Improving a minibinder against a Vagococcus recombinase

The target was a Vagococcus protein containing a resolvase/invertase-type recombinase catalytic domain. Its binding site was mostly helical, with a greasy surface bordered by charged side chains and loops.

Target sequence: MSKIGYAFATEDKSYLSKQLESLGKYGCDRIVLETVTGKGATHPELDEAIETMEQGDALIVHELICLGKSVIQLADFLAELDEKEIKLVVLNRAAELQEMDEELYTTMIRRIAGMEKTIIRERTSRGLEEARKQGRIGGRPRISEETIEKIQFLYKNNKYTLRQIAEECNISLGTAYKYTQSK

Starting sequence of the 70-residue binder: QSLIYKLLKIELDKIKNKDLKKRASDIEKFLIEEFGSNDEKSVKYAKALFKLYIKIAEVEENGFDFLDDQ

Predicted starting complex, target first:
Amino acid sequence: MSKIGYAFATEDKSYLSKQLESLGKYGCDRIVLETVTGKGATHPELDEAIETMEQGDALIVHELICLGKSVIQLADFLAELDEKEIKLVVLNRAAELQEMDEELYTTMIRRIAGMEKTIIRERTSRGLEEARKQGRIGGRPRISEETIEKIQFLYKNNKYTLRQIAEECNISLGTAYKYTQSK
Amino acid sequence: QSLIYKLLKIELDKIKNKDLKKRASDIEKFLIEEFGSNDEKSVKYAKALFKLYIKIAEVEENGFDFLDDQ
């Protein structure tokens, strides 16, 4: 069983110092440092560490947020750790949570992250359903279904040019072209 | 109305970002359901977990530099 510490650096190194202090007190076989900062950053050092870790190994972090992941990314990550049987150890938790069993703590975090992922999926599905109720089919048409049918009728049955269609339907040439493509 | 509901509402109302507040409101409801009729320890857990969620979501919105200002 290997103990792999993981630290996430920002441009201001003060938070990194807190992480390294707690990881040093815990005692890790090695410490992996991620130096990429900013919103939307990838985590190549974390990814490589997880790829090489084995069943029964432990990933050690100062705080959960040191994984550098959004709530959705965290749900997927925790599921990966569980699948690979890698333990997650979070050293610094709120005082009220320090007495919580490690497995329960991790389980509750996974459930919270998973719940947000579910809520987002439900909101996306509602958005697609509302678009369907407004007569839109795929994509994001900016014009009415009636106008789309007119564009296609003029193109197919009356041999109108795209310029003639744009003028007749009061739309741009780009829009006329878009809706003559058999969709 | 449970004590958990009142305590989590206080934390929810501190959130100024409207999109984050809406996200947090859904998680508040989940935590109330999970812990809402339980003992005093469960109330403390729910509050602490909710505050942790908010911190994770704030880092997501604002980046890690937010943490150096804490």

Nothing was measured experimentally; all structures and binding effects were computational predictions. Each mutant carried several replacements in the binder and was compared with the parent, meaning the best design up to that point.

1. The binder was changed by Lys22Tyr/Glu34Leu/Glu60Pro. Lys22 had lain against the target's Arg123, Glu34 had formed a salt bridge with its Arg111, and Glu60 had rested on its Ser70. What followed for predicted binding was severe impairment. Tyr22 hydrogen-bonded to target Arg126 and Leu34 met target Met108, but the binder moved and the Arg111 bridge disappeared. Proline, which lacks a backbone amide hydrogen, may also have strained helix 3.

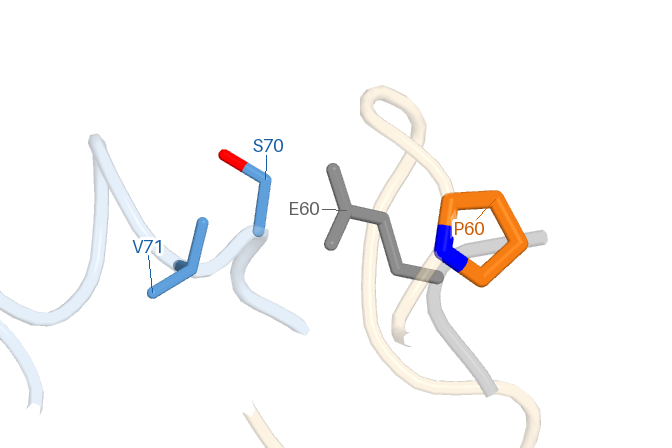
Glu60Pro near target Ser70 and Val71, with the old side chain gray, the new one orange and target residues blue. Only one of the repeated predictions is pictured each time, with dashes for its possible hydrogen bonds; the text goes by what most predictions agree on, which may be fewer bonds.

2. Arg23Ile/Ser42Val replaced an arginine paired with the target's Glu116 and a serine with no steady contact. Compared with the parent, it produced looser modelled binding. Ile23 reached target Met115 and Ile119 as the binder repositioned, while Val42 stayed off the interface. The new hydrophobic contacts apparently did not repay the disturbance along helix 2.

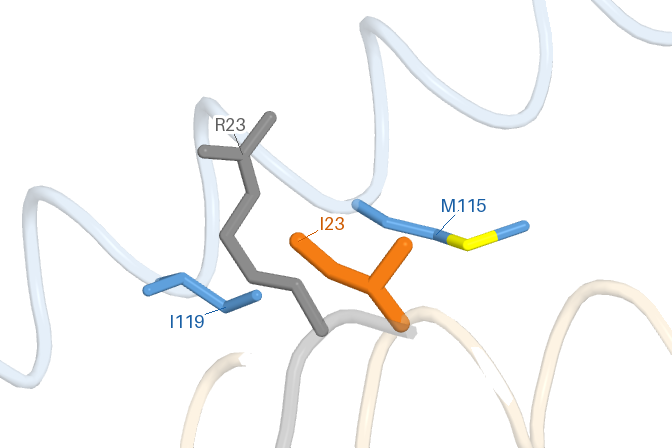
Arg23Ile with target Met115 and Ile119, the old binder overlaid on the new pose.

3. In Lys22Tyr/Ile56Leu/Asp65Arg, the outgoing lysine had touched target Arg123, the isoleucine had sat among target Leu64, Ile65 and Val71, and the aspartate had grazed target Glu11. This variant was predicted to bind about as well as the parent, which was retained. Tyr22 and Leu56 kept their predecessors' neighbors, and Arg65 found no steady partner. Tyr22 was therefore unlikely to explain the first mutant's loss by itself.

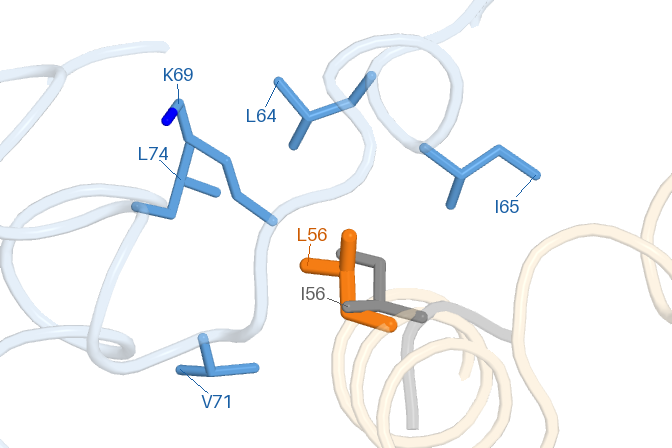
Ile56Leu among target Leu64, Ile65 and Val71.

4. Lys55Arg/Phe64Val altered a lysine bridged to the target's Glu63 and a phenylalanine lying across its Phe8, Thr10, Ile65, Cys66 and Gly68. The model suggested higher affinity, and this mutant became the parent. Arg55 preserved the bridge, while Val64 kept only Phe8 and Thr10. The binder's Asp65 now hydrogen-bonded to the backbone of target Glu11, and its Asp68 reached target Thr10. Removing the bulky ring may have let helix 4 settle against this loop, although the arginine could also have contributed.

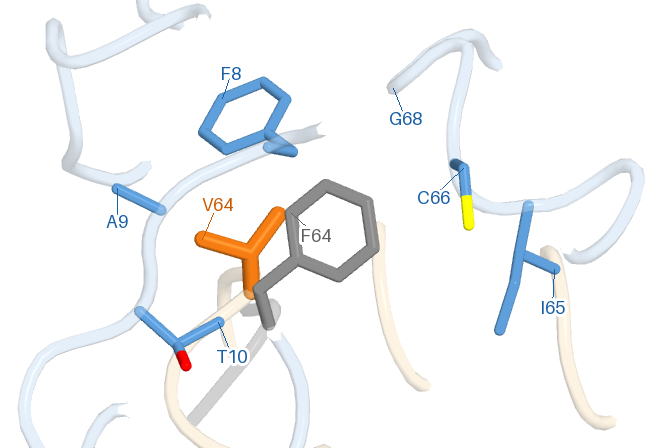
Phe64Val beside target Phe8, Thr10 and Ile65.

5. Tyr45Phe/Leu49Gly/Leu67Glu came next. Tyr45 had touched the target's Met100, Leu49 its Leu97, Met100 and Met108, and Leu67 its Tyr15 and Ile65. The computed consequence was impaired binding. Phe45 added target Leu104 and Met108, but Gly49 made only faint contact, Glu67 made nothing steady, and the binder shifted. Giving up the leucines probably left greasy surface uncovered, and glycine tends to destabilize helices.

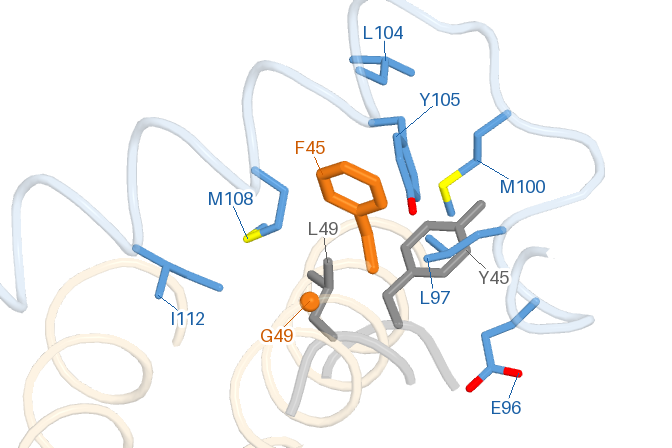
Tyr45Phe/Leu49Gly facing target Leu97, Met100, Leu104 and Met108.

6. Lys22Arg/Asp26Met/Glu34Gln revised helix 2, where Lys22 had lain against target Arg123, Asp26 had bridged to that arginine while touching target Ile119, and Glu34 had bridged to target Arg111. The combination produced tighter predicted binding and was carried forward as the parent. Met26 lay on Ile119, which the binder's Arg23 and Ile27 now reached too. Gln34 held Arg111 through a hydrogen bond, and Arg22 sat near target Arg126 instead of Arg123. Better burial of Ile119 plausibly outweighed the lost salt bridges, though no replacement was tested alone.

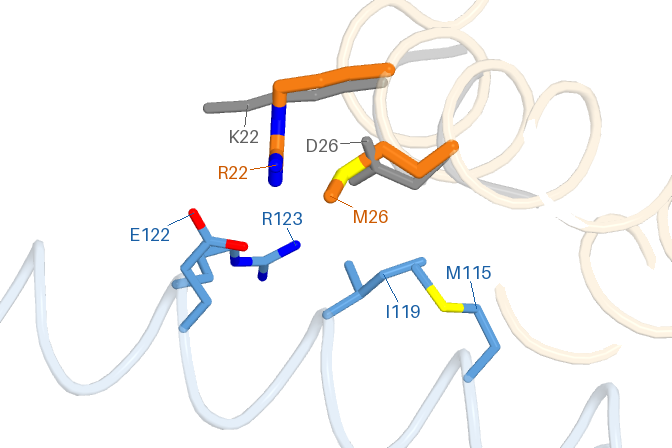
Asp26Met/Lys22Arg near target Met115, Ile119 and Arg123.

7. Phe30Met/Arg55Asp/Asp68Glu removed a ring resting on target Arg111, Ile112 and Met115, the bridge to target Glu63, and an aspartate hydrogen-bonded to target Thr10, Ser14 and the nearby backbone. The variant was predicted to bind worse. Met30 missed Met115, Asp55 had no steady contact, and Glu68 merely brushed the loop. Reversing the charge opposite Glu63 was probably costly, and glutamate seemed too long to reproduce the aspartate's hydrogen bonds.

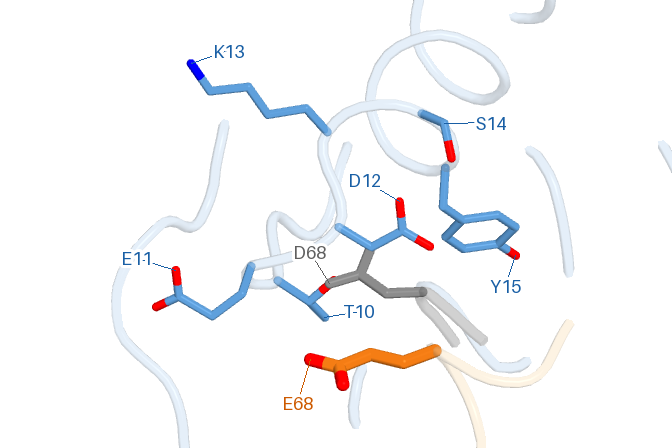
Asp68Glu beside the target segment from Thr10 to Tyr15.

8. Leu67Ala/Asp68Asn changed that same aspartate and the adjacent leucine, which had contacted target Phe8, Tyr15 and Ile65. Modelled affinity ended up lower than before. The binder moved, Ala67 scarcely reached Ile65, and Asn68 hydrogen-bonded to target Asp12 and touched Tyr15 without restoring the old network. Backbone amides welcome a negative charge, so matching aspartate's size was perhaps not enough, although the lost leucine could equally have mattered.

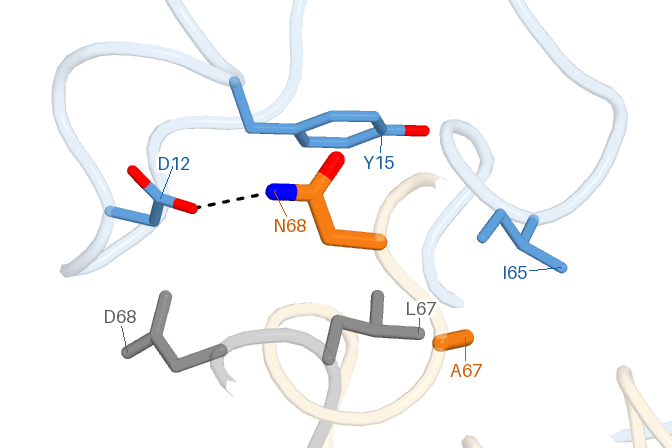
Asp68Asn/Leu67Ala with target Asp12, Tyr15 and Ile65, the old binder overlaid on the new pose.

9. The binder was changed by Arg23Tyr/Ile27Tyr/Lys44Arg. Arg23 had touched the target's Ile119, Ile27 its Ile112, Met115 and Ile119, and Lys44 its Glu96. A large impairment of binding was predicted. Arg44 gained a salt bridge to target Glu99, but Tyr23 only skimmed target Arg123, and both Tyr27 and the binder's Leu31 lost Ile112. The rings probably fitted poorly between the closely apposed helices.

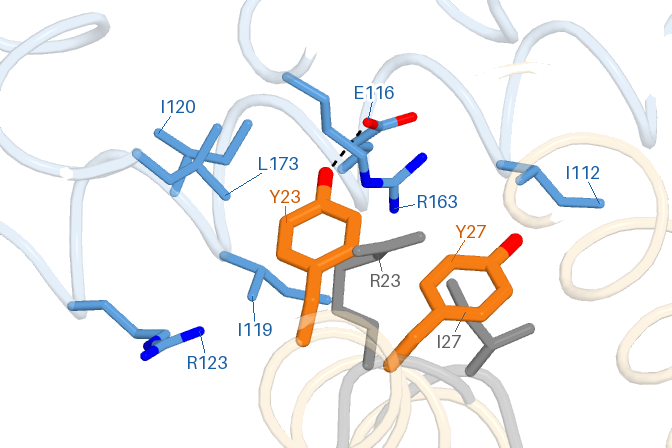
Arg23Tyr/Ile27Tyr facing target Ile112, Ile119 and Arg123.

10. Leu31Met/Glu60Gln replaced a leucine on target Ile112 and a glutamate on target Ser70, close to the like-charged Glu116. Relative to the parent, it gave much looser computed binding. Met31 kept Ile112, and Gln60 added target Lys69 and Asn157, while the binder's Arg23 left target Ile119. These contacts did not explain so large a loss, especially since an apparent repulsion had been removed.

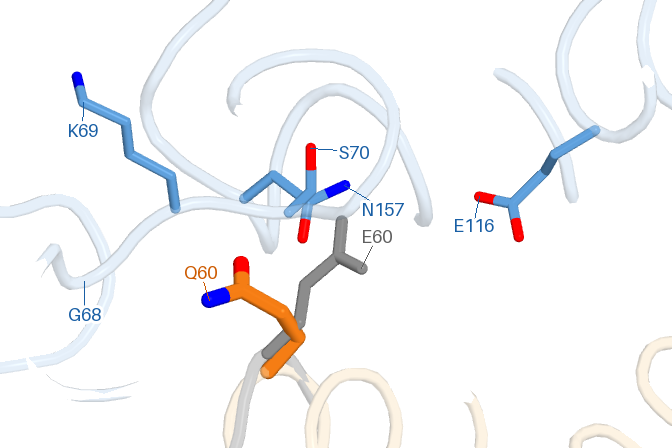
Glu60Gln near target Lys69, Ser70, Glu116 and Asn157.

11. In Arg22Lys/Leu52Ile, the original arginine had been near target Arg126, and the leucine had nestled among target Leu64, Leu97 and Tyr105. The variant was expected to bind far worse. Lys22 behaved much like the arginine, but Ile52 retained only Leu97. Isoleucine branches closer to the backbone than leucine and probably could not fill the same pocket.

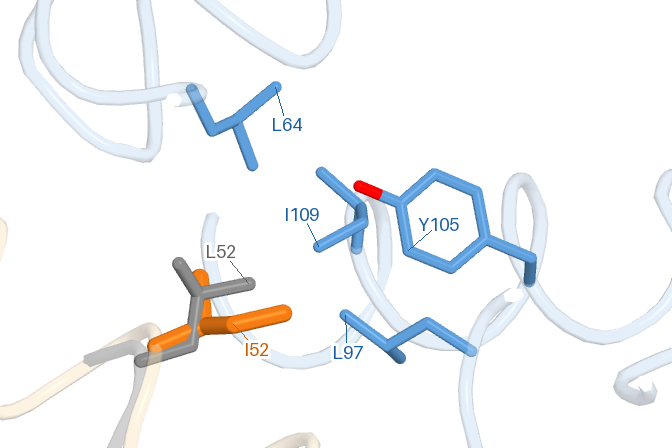
Leu52Ile among target Leu64, Leu97 and Tyr105.

12. Phe30Val/Leu49Pro exchanged the ring on target Arg111, Ile112 and Met115 and the leucine on target Leu97, Met100 and Met108. The model put affinity far lower than before. The binder shifted, Val30 held only Met115, and Pro49 touched target Met108 and Ile112. Both side chains were smaller, and a proline within helix 3 probably distorted the scaffold as well.

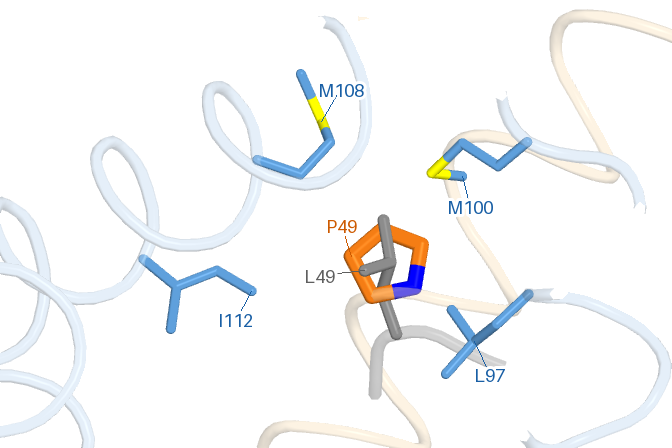
Leu49Pro opposite target Leu97, Met100, Met108 and Ile112.

13. Ala48Met/Leu52Ile/Val59Ile altered helix 3, where Ala48 had touched the target's Leu97, Leu52 its Leu64, Leu97 and Tyr105, and Val59 its Ile65. Predicted binding was severely impaired. Met48 extended to target Ala94 and Glu96, and Ile59 kept Ile65, but the binder's Leu49 lost target Leu97 and Met100. Ile52 again reached only Leu97. Its recurrence with different companions strengthened the suspicion that this pocket needed leucine's shape.

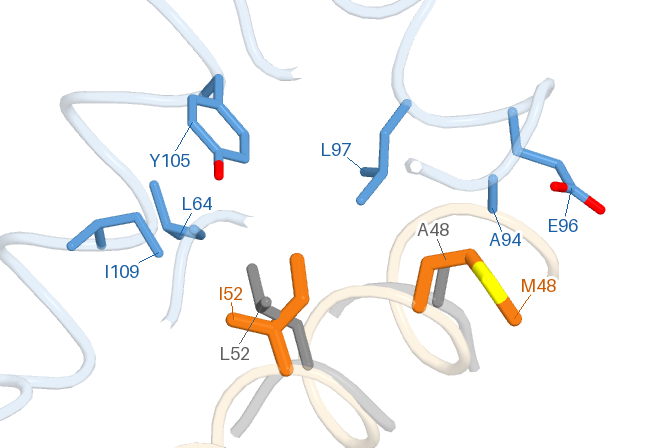
Leu52Ile/Ala48Met near target Leu64, Glu96, Leu97 and Tyr105.

14. Arg55His/Asp68Tyr replaced the partner of target Glu63 and the aspartate bonded to the target segment from Thr10 to Tyr15. Against the parent, it produced looser predicted binding. His55 just grazed target Ile65, and Tyr68 leaned on target Asp12 without the former hydrogen bonds. Histidine was probably too short and too weakly charged for the bridge, and tyrosine too bulky for the loop.

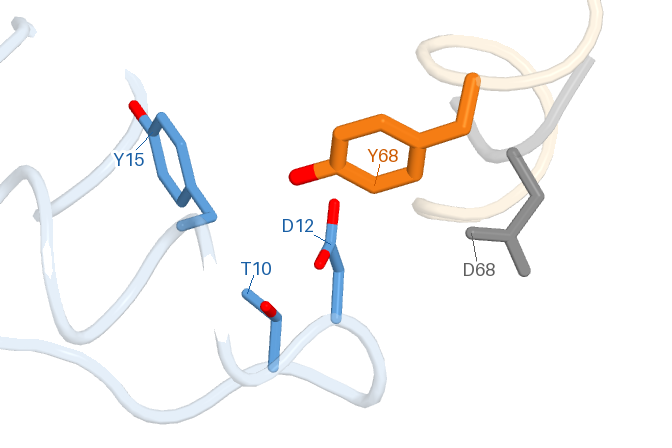
Asp68Tyr with target Thr10, Asp12 and Tyr15, the old binder overlaid on the new pose.

15. Leu49Ala/Tyr53Gln/Ile56Val shortened side chains along helix 3. Leu49 had covered the target's Leu97, Met100 and Met108, Tyr53 its Val71, Ile112 and Glu116, and Ile56 its Ile65, Ser70 and Val71. This variant was predicted to bind far worse. In the altered pose, Ala49 made little contact, Gln53 kept the tyrosine's hydrogen bond to Glu116 but lost Val71, and Val56 lost Ile65. Preserving that bond apparently could not offset the missing hydrophobic bulk.

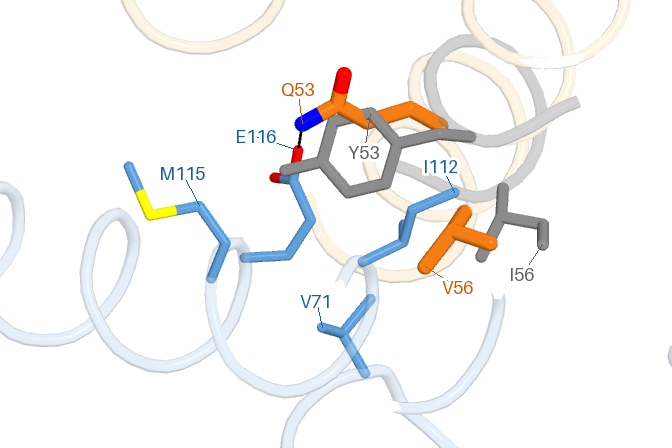
Ile56Val/Tyr53Gln near target Val71, Ile112 and Glu116, the old binder overlaid on the new pose.

The best design was mutant 6, which carried Lys22Arg/Asp26Met/Glu34Gln/Lys55Arg/Phe64Val relative to the start. Its interface was modelled with confidence, and it was predicted to bind far better than the starting binder.

Final sequence: QSLIYKLLKIELDKIKNKDLKRRASMIEKFLIEQFGSNDEKSVKYAKALFKLYIRIAEVEENGVDFLDDQ

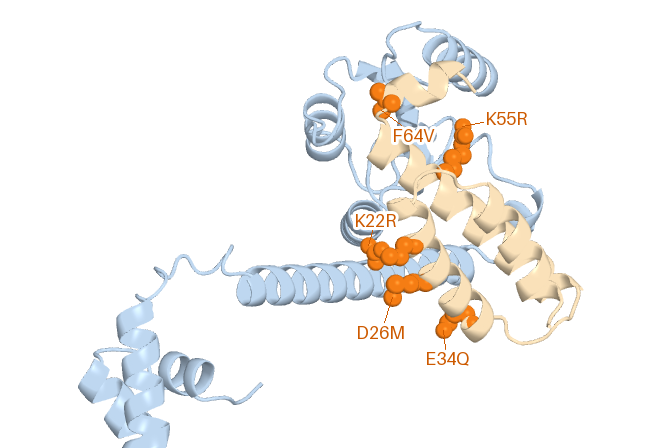
The final complex, with the target pale blue, the binder pale orange and side chains that differ from the start as orange spheres.

Because replacements always came in groups, the preferences at single positions remained inferences. Above all, the predictions favored a well-fitted hydrophobic face. On helix 2, the binder's Met26, Ile27, Phe30 and Leu31 covered target Ile112, Met115 and Ile119. On helix 3, leucines at 49 and 52 served the patch around target Leu97, while Tyr53 and an isoleucine or leucine at 56 served the one around target Val71. On helix 4, a compact Val64 and a full-sized Leu67 suited the surface by target Phe8.

At the edges, the predictions favored a long, positive side chain at binder position 55 for target Glu63, a hydrogen-bonding one at 34 for target Arg111, and aspartate at 68 for the loop around target Asp12. They also supported keeping the binder's Arg23 and Glu60, for less clear reasons. They argued against prolines or glycine in helix 3, tyrosines at 23 and 27, isoleucine at 52, and smaller side chains at 30, 49 and 67.